# Side-chain replacements in an antibody Fv designed against NapD

The target was the chaperone NapD from Aggregatibacter actinomycetemcomitans: MNKTDILTMEDAKDWHIVGLVVQGKPQKIPVIRTALLAIPHTEIPTFDENIGKIVAVMQSHDPHVLLKNMESVKEIDGVITVSLIYHQQDEQPE

The starting binder was this antibody Fv: VH: QVQLVQSGAEVKKPGASVKVSCKASGYRFFLYPIHWVRQAPGQGLEWMGYIFPPLGETKYNEKFKGKATMTSDTSASTAYMELSSLRSDDTAVYYCARVGRSYLALAYWGQGTTVTVSS VL: DIVMTQSPSTLSASVGDRVTITCKASQSIDKFLAWYQQKPGKAPKLLISDASRLQSGVPSRFSGSGSGTEFTLTISSLQPDDFATYFCQQAYTSSFTFGQGTKLEIK

The two are predicted to dock like this:
Amino acid sequence: MNKTDILTMEDAKDWHIVGLVVQGKPQKIPVIRTALLAIPHTEIPTFDENIGKIVAVMQSHDPHVLLKNMESVKEIDGVITVSLIYHQQDEQPE
Amino acid sequence: QVQLVQSGAEVKKPGASVKVSCKASGYRFFLYPIHWVRQAPGQGLEWMGYIFPPLGETKYNEKFKGKATMTSDTSASTAYMELSSLRSDDTAVYYCARVGRSYLALAYWGQGTTVTVSS
Amino acid sequence: DIVMTQSPSTLSASVGDRVTITCKASQSIDKFLAWYQQKPGKAPKLLISDASRLQSGVPSRFSGSGSGTEFTLTISSLQPDDFATYFCQQAYTSSFTFGQGTKLEIK
Repeated sequence: MNKTDILTMEDAKDWHIVGLVVQGKPQKIPVIRTALLAIPHTEIPTFDENIGKIVAVMQSHDPHVLLKNMESVKEIDGVITVSLIYHQQDEQPE
Repeated sequence: QVQLVQSGAEVKKPGASVKVSCKASGYRFFLYPIHWVRQAPGQGLEWMGYIFPPLGETKYNEKFKGKATMTSDTSASTAYMELSSLRSDDTAVYYCARVGRSYLALAYWGQGTTVTVSS
Repeated sequence: DIVMTQSPSTLSASVGDRVTITCKASQSIDKFLAWYQQKPGKAPKLLISDASRLQSGVPSRFSGSGSGTEFTLTISSLQPDDFATYFCQQAYTSSFTFGQGTKLEIK
């Protein structure tokens, strides 16, 4: 393995960014928040525990990794639905 | 370098309204909510609510429902808070703030806007 | 609403002292707590998130601990720059609440 084999996501020019609404059981919101934040390049801008809603932002330079990560959200204990609300390409990563 | 720059101080009479602006720079505006925090003279901090620009989604502290209206203009990277039917006890410094990656702790703050309501 | 109660309301201390400020939540908030410092005429400054995570650029003499309902902010050796008001804030719910503040004054 050498330096040229290491292409970090921070170096990629083209990022895919998705916004998700994660609907879950209200009492599971803390568990779901923790599980979401364990997923690489995943942030939680807002949530509302009273209605069981989390807004998550996920990023990847590889759309296959992004889809895999999005699908993994459905497996989190307490998650009922996952809805895509935003998808953009060509923004620089943060 | 994330920056939040607020509009200048306002002096208003009771019954008037005021609209405070918070211009954001240094990050992708639509990815983060803008929170508003009030501090009356000599008092502590009070969370007023937030707006999340992609959805226009707002959440208000119950105390400020009907008093405050939060909006945003994504093309201008600017959040607004309008206070209606001003009373003398609305005199305060009003801050906008953005969460950091530290899970909803307010890492970035505007300089504050002083609103004075006097007859 | 989750009520955050700080103690003491005012604390007098000298440079070099070890000081501790306490924040108590009316219900468990796990580790979803932040600490802020505010100087007169200035916006608050985030010191600590997640009960114990020190923010970048904050001196290591500041530390936070606790979980559940009781949390502490500790300054191990007080410096002149540390005389300010300190606030805790919970983020366990989407409706944030602040403690009433602790004013740290020079003795």

Binder residues carry the prefix H: (heavy chain) or L: (light chain), and target residues have none. Numbering is sequential along each chain and follows no antibody scheme. All structures and changes in binding were calculated, and none was checked by experiment.

The site combined nonpolar NapD residues, including I17, P45, F47, V55 and Y86, with the charges of E43, D48, E49 and K53. The heavy chain covered most of these strand and loop positions, while the light chain reached F47, E49 and a helix bearing P30 and R33. Each mutant was built on and compared with the template, the best design up to that point.

## Mutant 1

H:F52I+H:L55V+H:R101V was predicted to be neutral, so the starting design remained the template. In CDR-H2, the smaller side chains gave up most of the packing on P45, T46, V55 and I85. In CDR-H3, valine still rested against E43 but could not form arginine's salt bridge. These contacts may have been dispensable, or offset by new packing of H:Y32 on P45.

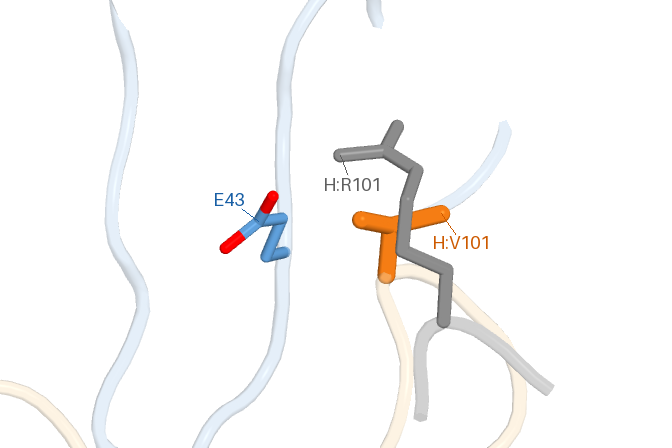
H:R101V is shown beside E43, with the old side chain gray, the new one orange and the target blue. These views use one predicted model apiece and draw its polar contacts as dashes; the text follows the consensus of the predictions, so the two can differ.

## Mutant 2

The calculation favored H:R28N+L:A91D, which became the template. In CDR-L3, alanine had only grazed R33, whereas aspartate formed a salt bridge and a backbone hydrogen bond with it. In CDR-H1, asparagine exchanged arginine's broad contacts, including a salt bridge to E91, for a hydrogen bond to Q88. Engaging R33 plausibly outweighed those losses, although neither replacement was tested alone.

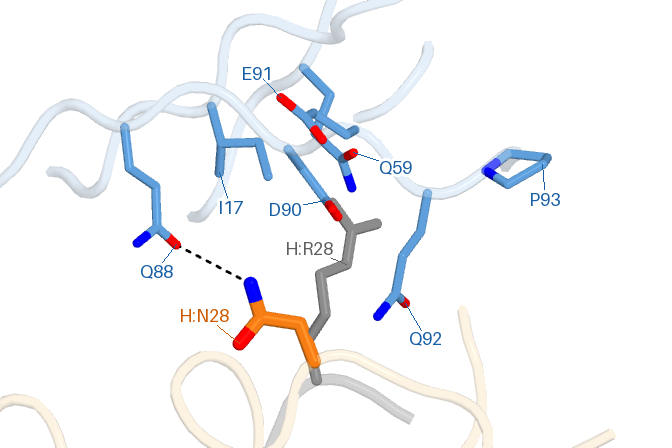
H:R28N is shown among I17, Q59, Q88 and D90 to P93.

## Mutant 3

H:P33D+H:R101T was expected to be a far weaker binder and was discarded. H:P33 in CDR-H1 had lain against P45 and T46, and H:R101 had paired with E43. The mutant could not be placed reliably on NapD, so its contacts were unknown. Because mutant 1 had tolerated losing the arginine, the likelier cause was putting a charge where a rigid, nonpolar proline had been.

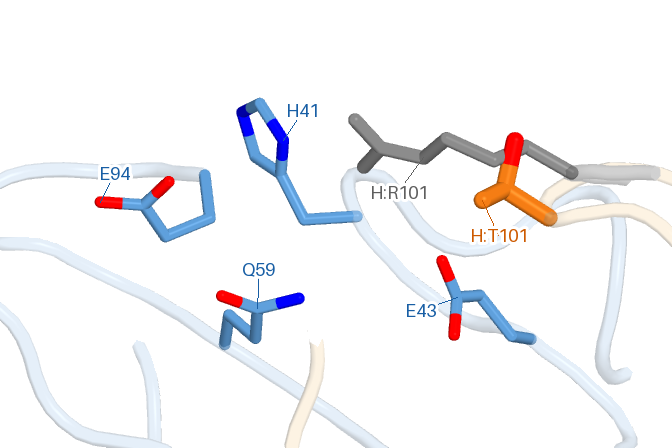
H:R101T is shown with H41, E43, Q59 and E94.

## Mutant 4

H:L31Q+H:F52E was predicted to destabilize the complex and was not kept. Glutamine in CDR-H1 largely lost leucine's packing on I17 and Y86. Glutamate stayed against T46 and gained a salt bridge to K53, but lacked the aromatic ring's contacts with P45 and V55. Polar side chains seemed poorly matched to these nonpolar surfaces, even with an added ion pair.

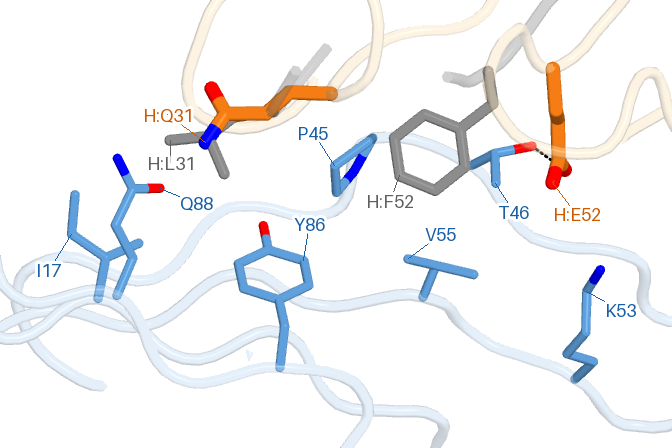
H:L31Q+H:F52E is shown with I17, P45, T46, K53, V55 and Y86.

## Mutant 5

The calculation disfavored H:S102V+H:L104M+L:D30F, and the template stood. In CDR-H3, valine only brushed L37, and methionine met I44 and F47 as leucine had. Phenylalanine in CDR-L1 even added packing on P30. The contacts did not explain the decline.

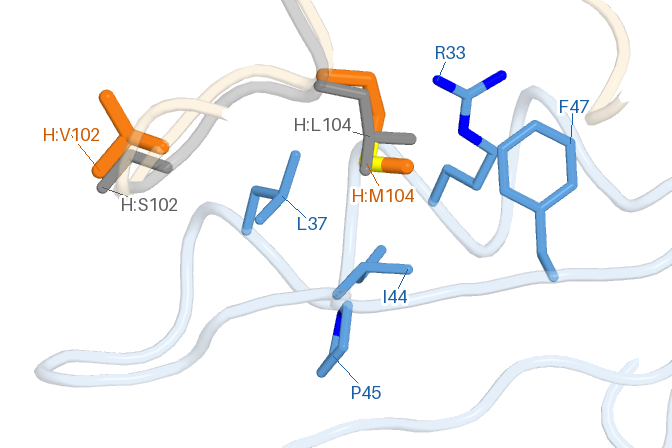
H:S102V+H:L104M is shown with R33, L37, I44, P45 and F47.

## Mutant 6

H:F30Y+L:F32Y was predicted to be deleterious and was dropped. Each replacement added a hydroxyl to a ring, one in CDR-H1 and one in CDR-L1. The rings stayed on Y86 and R33, respectively, and L:Y32 gained a hydrogen bond to T34. However, H:L31 lost I17 and H:F52 lost P45, suggesting that accommodating the hydroxyls disturbed packing elsewhere.

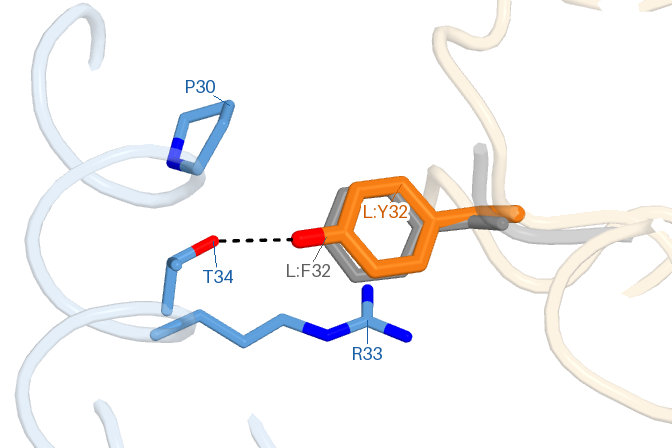
L:F32Y is shown beside P30, R33 and T34.

## Mutant 7

A weaker binder was expected from H:L31K+H:E57Q+H:K59R, so it was set aside. Lysine left I17 and Y86 for V57 and salt bridges with E43 and E94. In CDR-H2, glutamine lost the bridge to K53, while arginine made one to D48. As in mutant 4, new ion pairs brought no net benefit, perhaps because charged groups must shed water to pair.

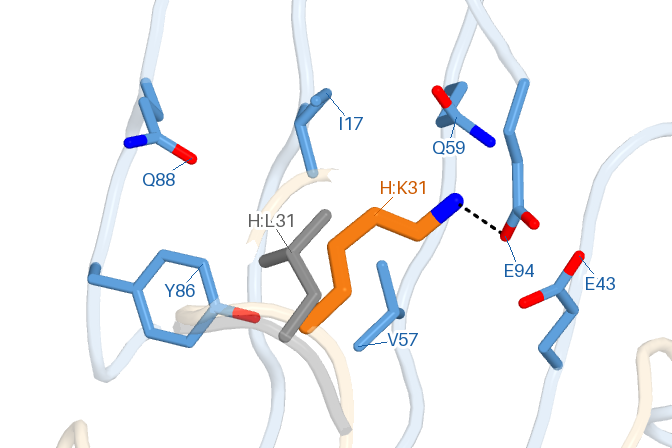
H:L31K is shown with I17, E43, V57, Y86 and E94.

## Mutant 8

H:N28R+H:S102R+H:Y103S was predicted to stabilize the complex and was carried forward. The restored H:R28 traded the hydrogen bond to Q88 for packing on I17 and a salt bridge with D90, a combination suited to its long chain and charged tip. Both new CDR-H3 residues merely skimmed L37. The contacts thus pointed toward H:R28, without separating its effect from theirs.

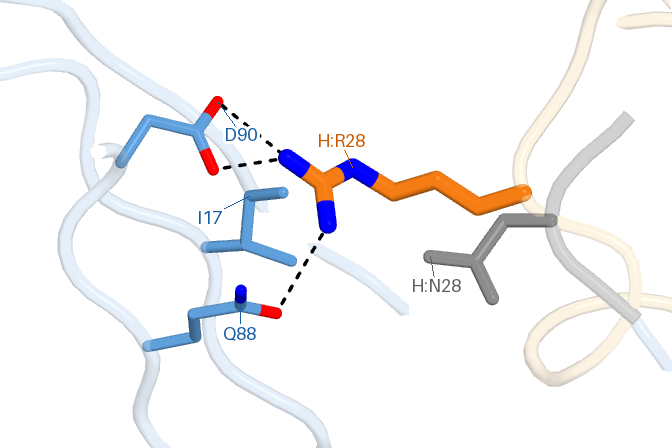
H:N28R is shown beside I17, Q88 and D90.

## Mutant 9

H:E57Y+L:D30L was strongly disfavored by the calculation and was rejected. Tyrosine lost the salt bridge to K53 and found no lasting partner, while leucine, like aspartate, hardly reached P30. H:F52 also slipped off P45, but other contacts formed, leaving the size of the drop unexplained. Mutant 5 had also made L:D30 hydrophobic, so this peripheral position may have preferred a polar residue.

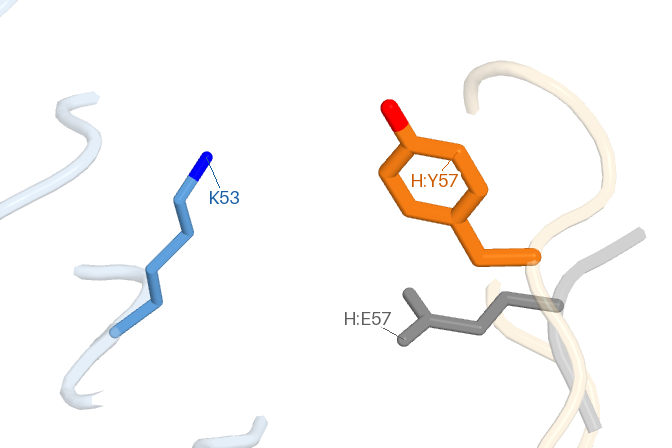
H:E57Y is shown beside K53.

## Mutant 10

H:Y50M+L:F32Y was predicted to be deleterious, leaving the template unchanged. Methionine in CDR-H2 could not reproduce tyrosine's hydrogen bond to T46. L:Y32 hydrogen-bonded to T34 and the P30 backbone but no longer packed against P30. This tyrosine had now appeared in two disfavored mutants despite its added hydrogen bonds, although never on its own.

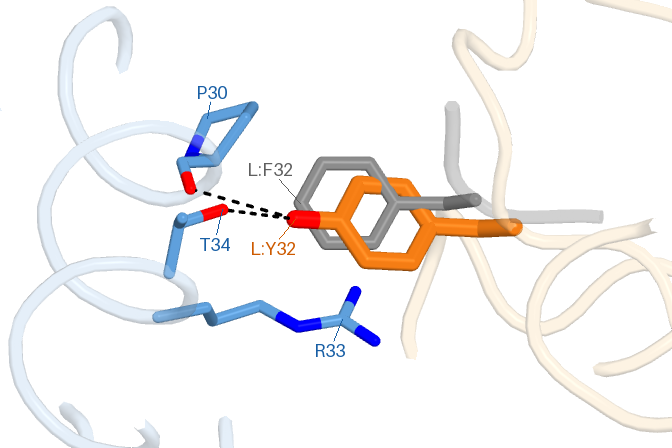
L:F32Y is shown with P30, R33 and T34.

## Mutant 11

H:P53A+H:G56D was expected to be a stronger binder and became the template. Neither CDR-H2 position held a steady contact with NapD, before or after. Nearby, H:P54 settled against Y86, and L:S94 regained a hydrogen bond to the F47 backbone. Since proline and glycine strongly influence backbone shape, the benefit may have come from a repositioned loop.

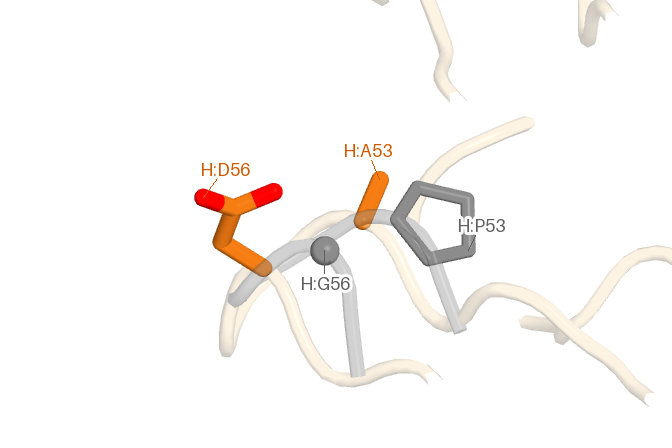
H:P53A+H:G56D is shown with no target residue near enough to draw.

## Mutant 12

The calculation was indifferent to H:F30K+L:F32L, and the template was retained. Lysine replaced aromatic packing on Y86 and Q88 with a hydrogen bond to Q88, and leucine made only glancing contact with P30 and R33. New packing by H:R28 on W15 and by H:L55 on V55 and Y86 may have compensated. The bridge from H:E57 to K53 also vanished, suggesting that its loss alone did not explain mutant 9.

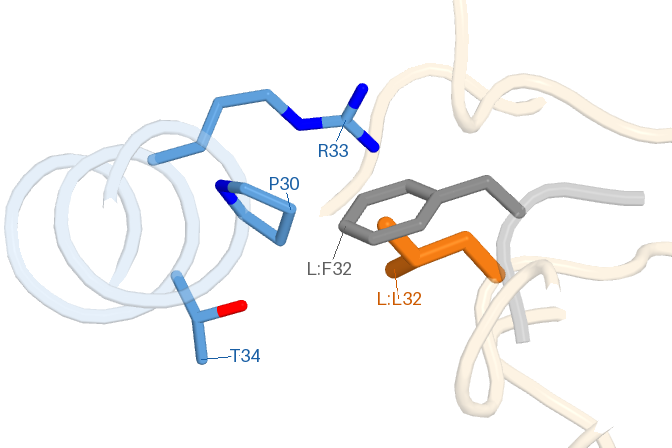
L:F32L is shown beside P30, R33 and T34.

## Mutant 13

H:R101T+H:L104T was predicted to be neutral and was not adopted. H:T101 touched E43 without a salt bridge. H:T104 preserved the packing on I44 and F47 and hydrogen-bonded to R33, possibly offsetting the loss of the bridge between L:D91 and R33. The tolerance of H:R101T here further implicated H:P33D in mutant 3.

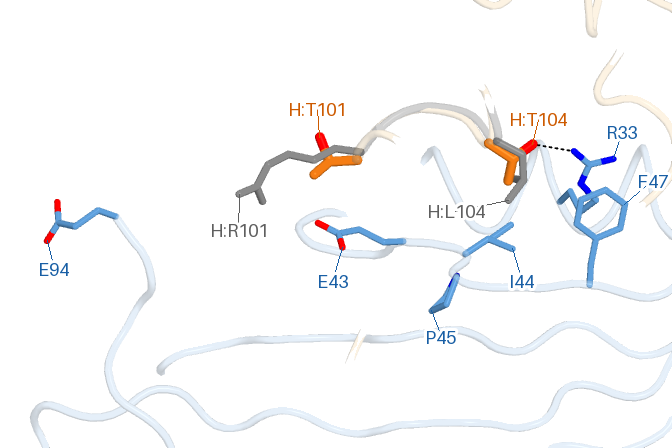
H:R101T+H:L104T is shown with R33, E43, I44, P45 and F47.

## Mutant 14

H:L31I+H:R101Y was predicted to be beneficial and took over as the template. Isoleucine left Y86 and made only light contacts around P45 and V57, while H:F30 shifted from Y86 to I17. Tyrosine gave up the salt bridge but still lay against E43, and it hydrogen-bonded to both the side chain and backbone of H41. A ring with a polar tip plausibly suited this loop, though its contribution was not isolated.

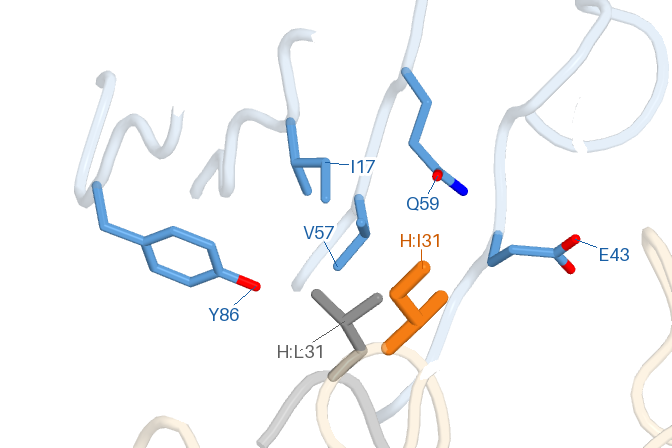
H:L31I is shown among I17, E43, V57, Q59 and Y86.

## Mutant 15

H:G26Y+H:S103F was predicted to destabilize the complex greatly and was discarded. Neither new ring, in CDR-H1 or CDR-H3, engaged NapD; glycine had not either, and serine had only grazed L37 and E43. H:L104 lost R33, and a hydrogen bond from H:R102 moved from the backbone of A38 to that of I39. These small shifts hardly explained the drop, although the added bulk may have strained the loops.

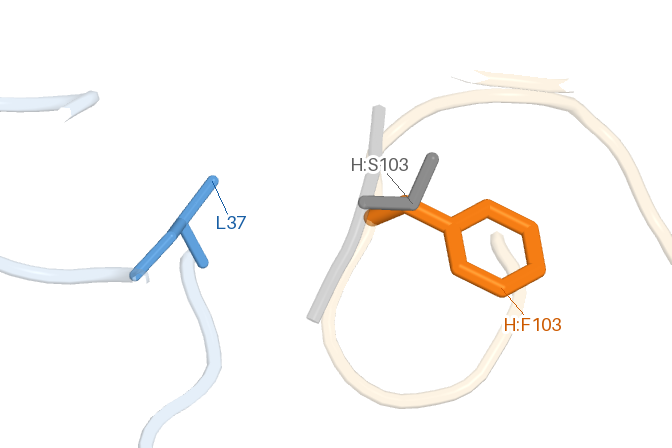
H:S103F is shown beside L37.

## The final design and what NapD wanted

Mutant 14 was the best design overall, with a confidently modelled interface and far stronger predicted binding than the start. It carried H:L31I+H:P53A+H:G56D+H:R101Y+H:S102R+H:Y103S+L:A91D.

Its sequence was: VH: QVQLVQSGAEVKKPGASVKVSCKASGYRFFIYPIHWVRQAPGQGLEWMGYIFAPLDETKYNEKFKGKATMTSDTSASTAYMELSSLRSDDTAVYYCARVGYRSLALAYWGQGTTVTVSS VL: DIVMTQSPSTLSASVGDRVTITCKASQSIDKFLAWYQQKPGKAPKLLISDASRLQSGVPSRFSGSGSGTEFTLTISSLQPDDFATYFCQQDYTSSFTFGQGTKLEIK

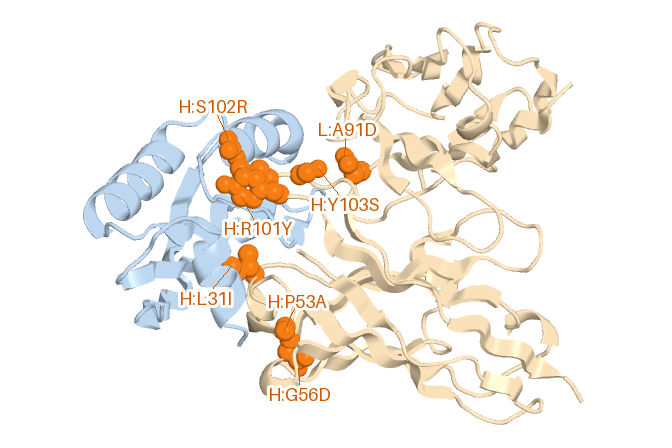
The final complex is shown with NapD pale blue, the Fv pale orange and the side chains that differ from the start as orange spheres.

At the helix, the predictions favored designs with acidic L:D91 facing R33, aromatic L:F32 and L:Y92 against P30, and H:R102 hydrogen-bonding to the backbone of L37 and A38. From H41 to E49, they favored tyrosines H:Y101 and H:Y32 around H41 and E43, packing by H:P33, H:Y50 and H:F52 over P45 and T46, H:L104 against I44 and F47, and small, polar L:S94 at F47 and E49. Basic H:R28 at D90 and nonpolar H:F30, H:P54 and H:L55 along the strands extended the interface.

Because replacements came in groups, the cautions were tentative. The predictions disfavored designs with an acid replacing H:P33 or H:F52, a polar residue at H:31, tyrosine at L:32 or H:57, a hydrophobic residue at L:30, or bulky rings at H:26 and H:103. Extra salt bridges and hydrogen bonds were no assurance of better predicted binding, particularly when nonpolar packing was lost alongside them.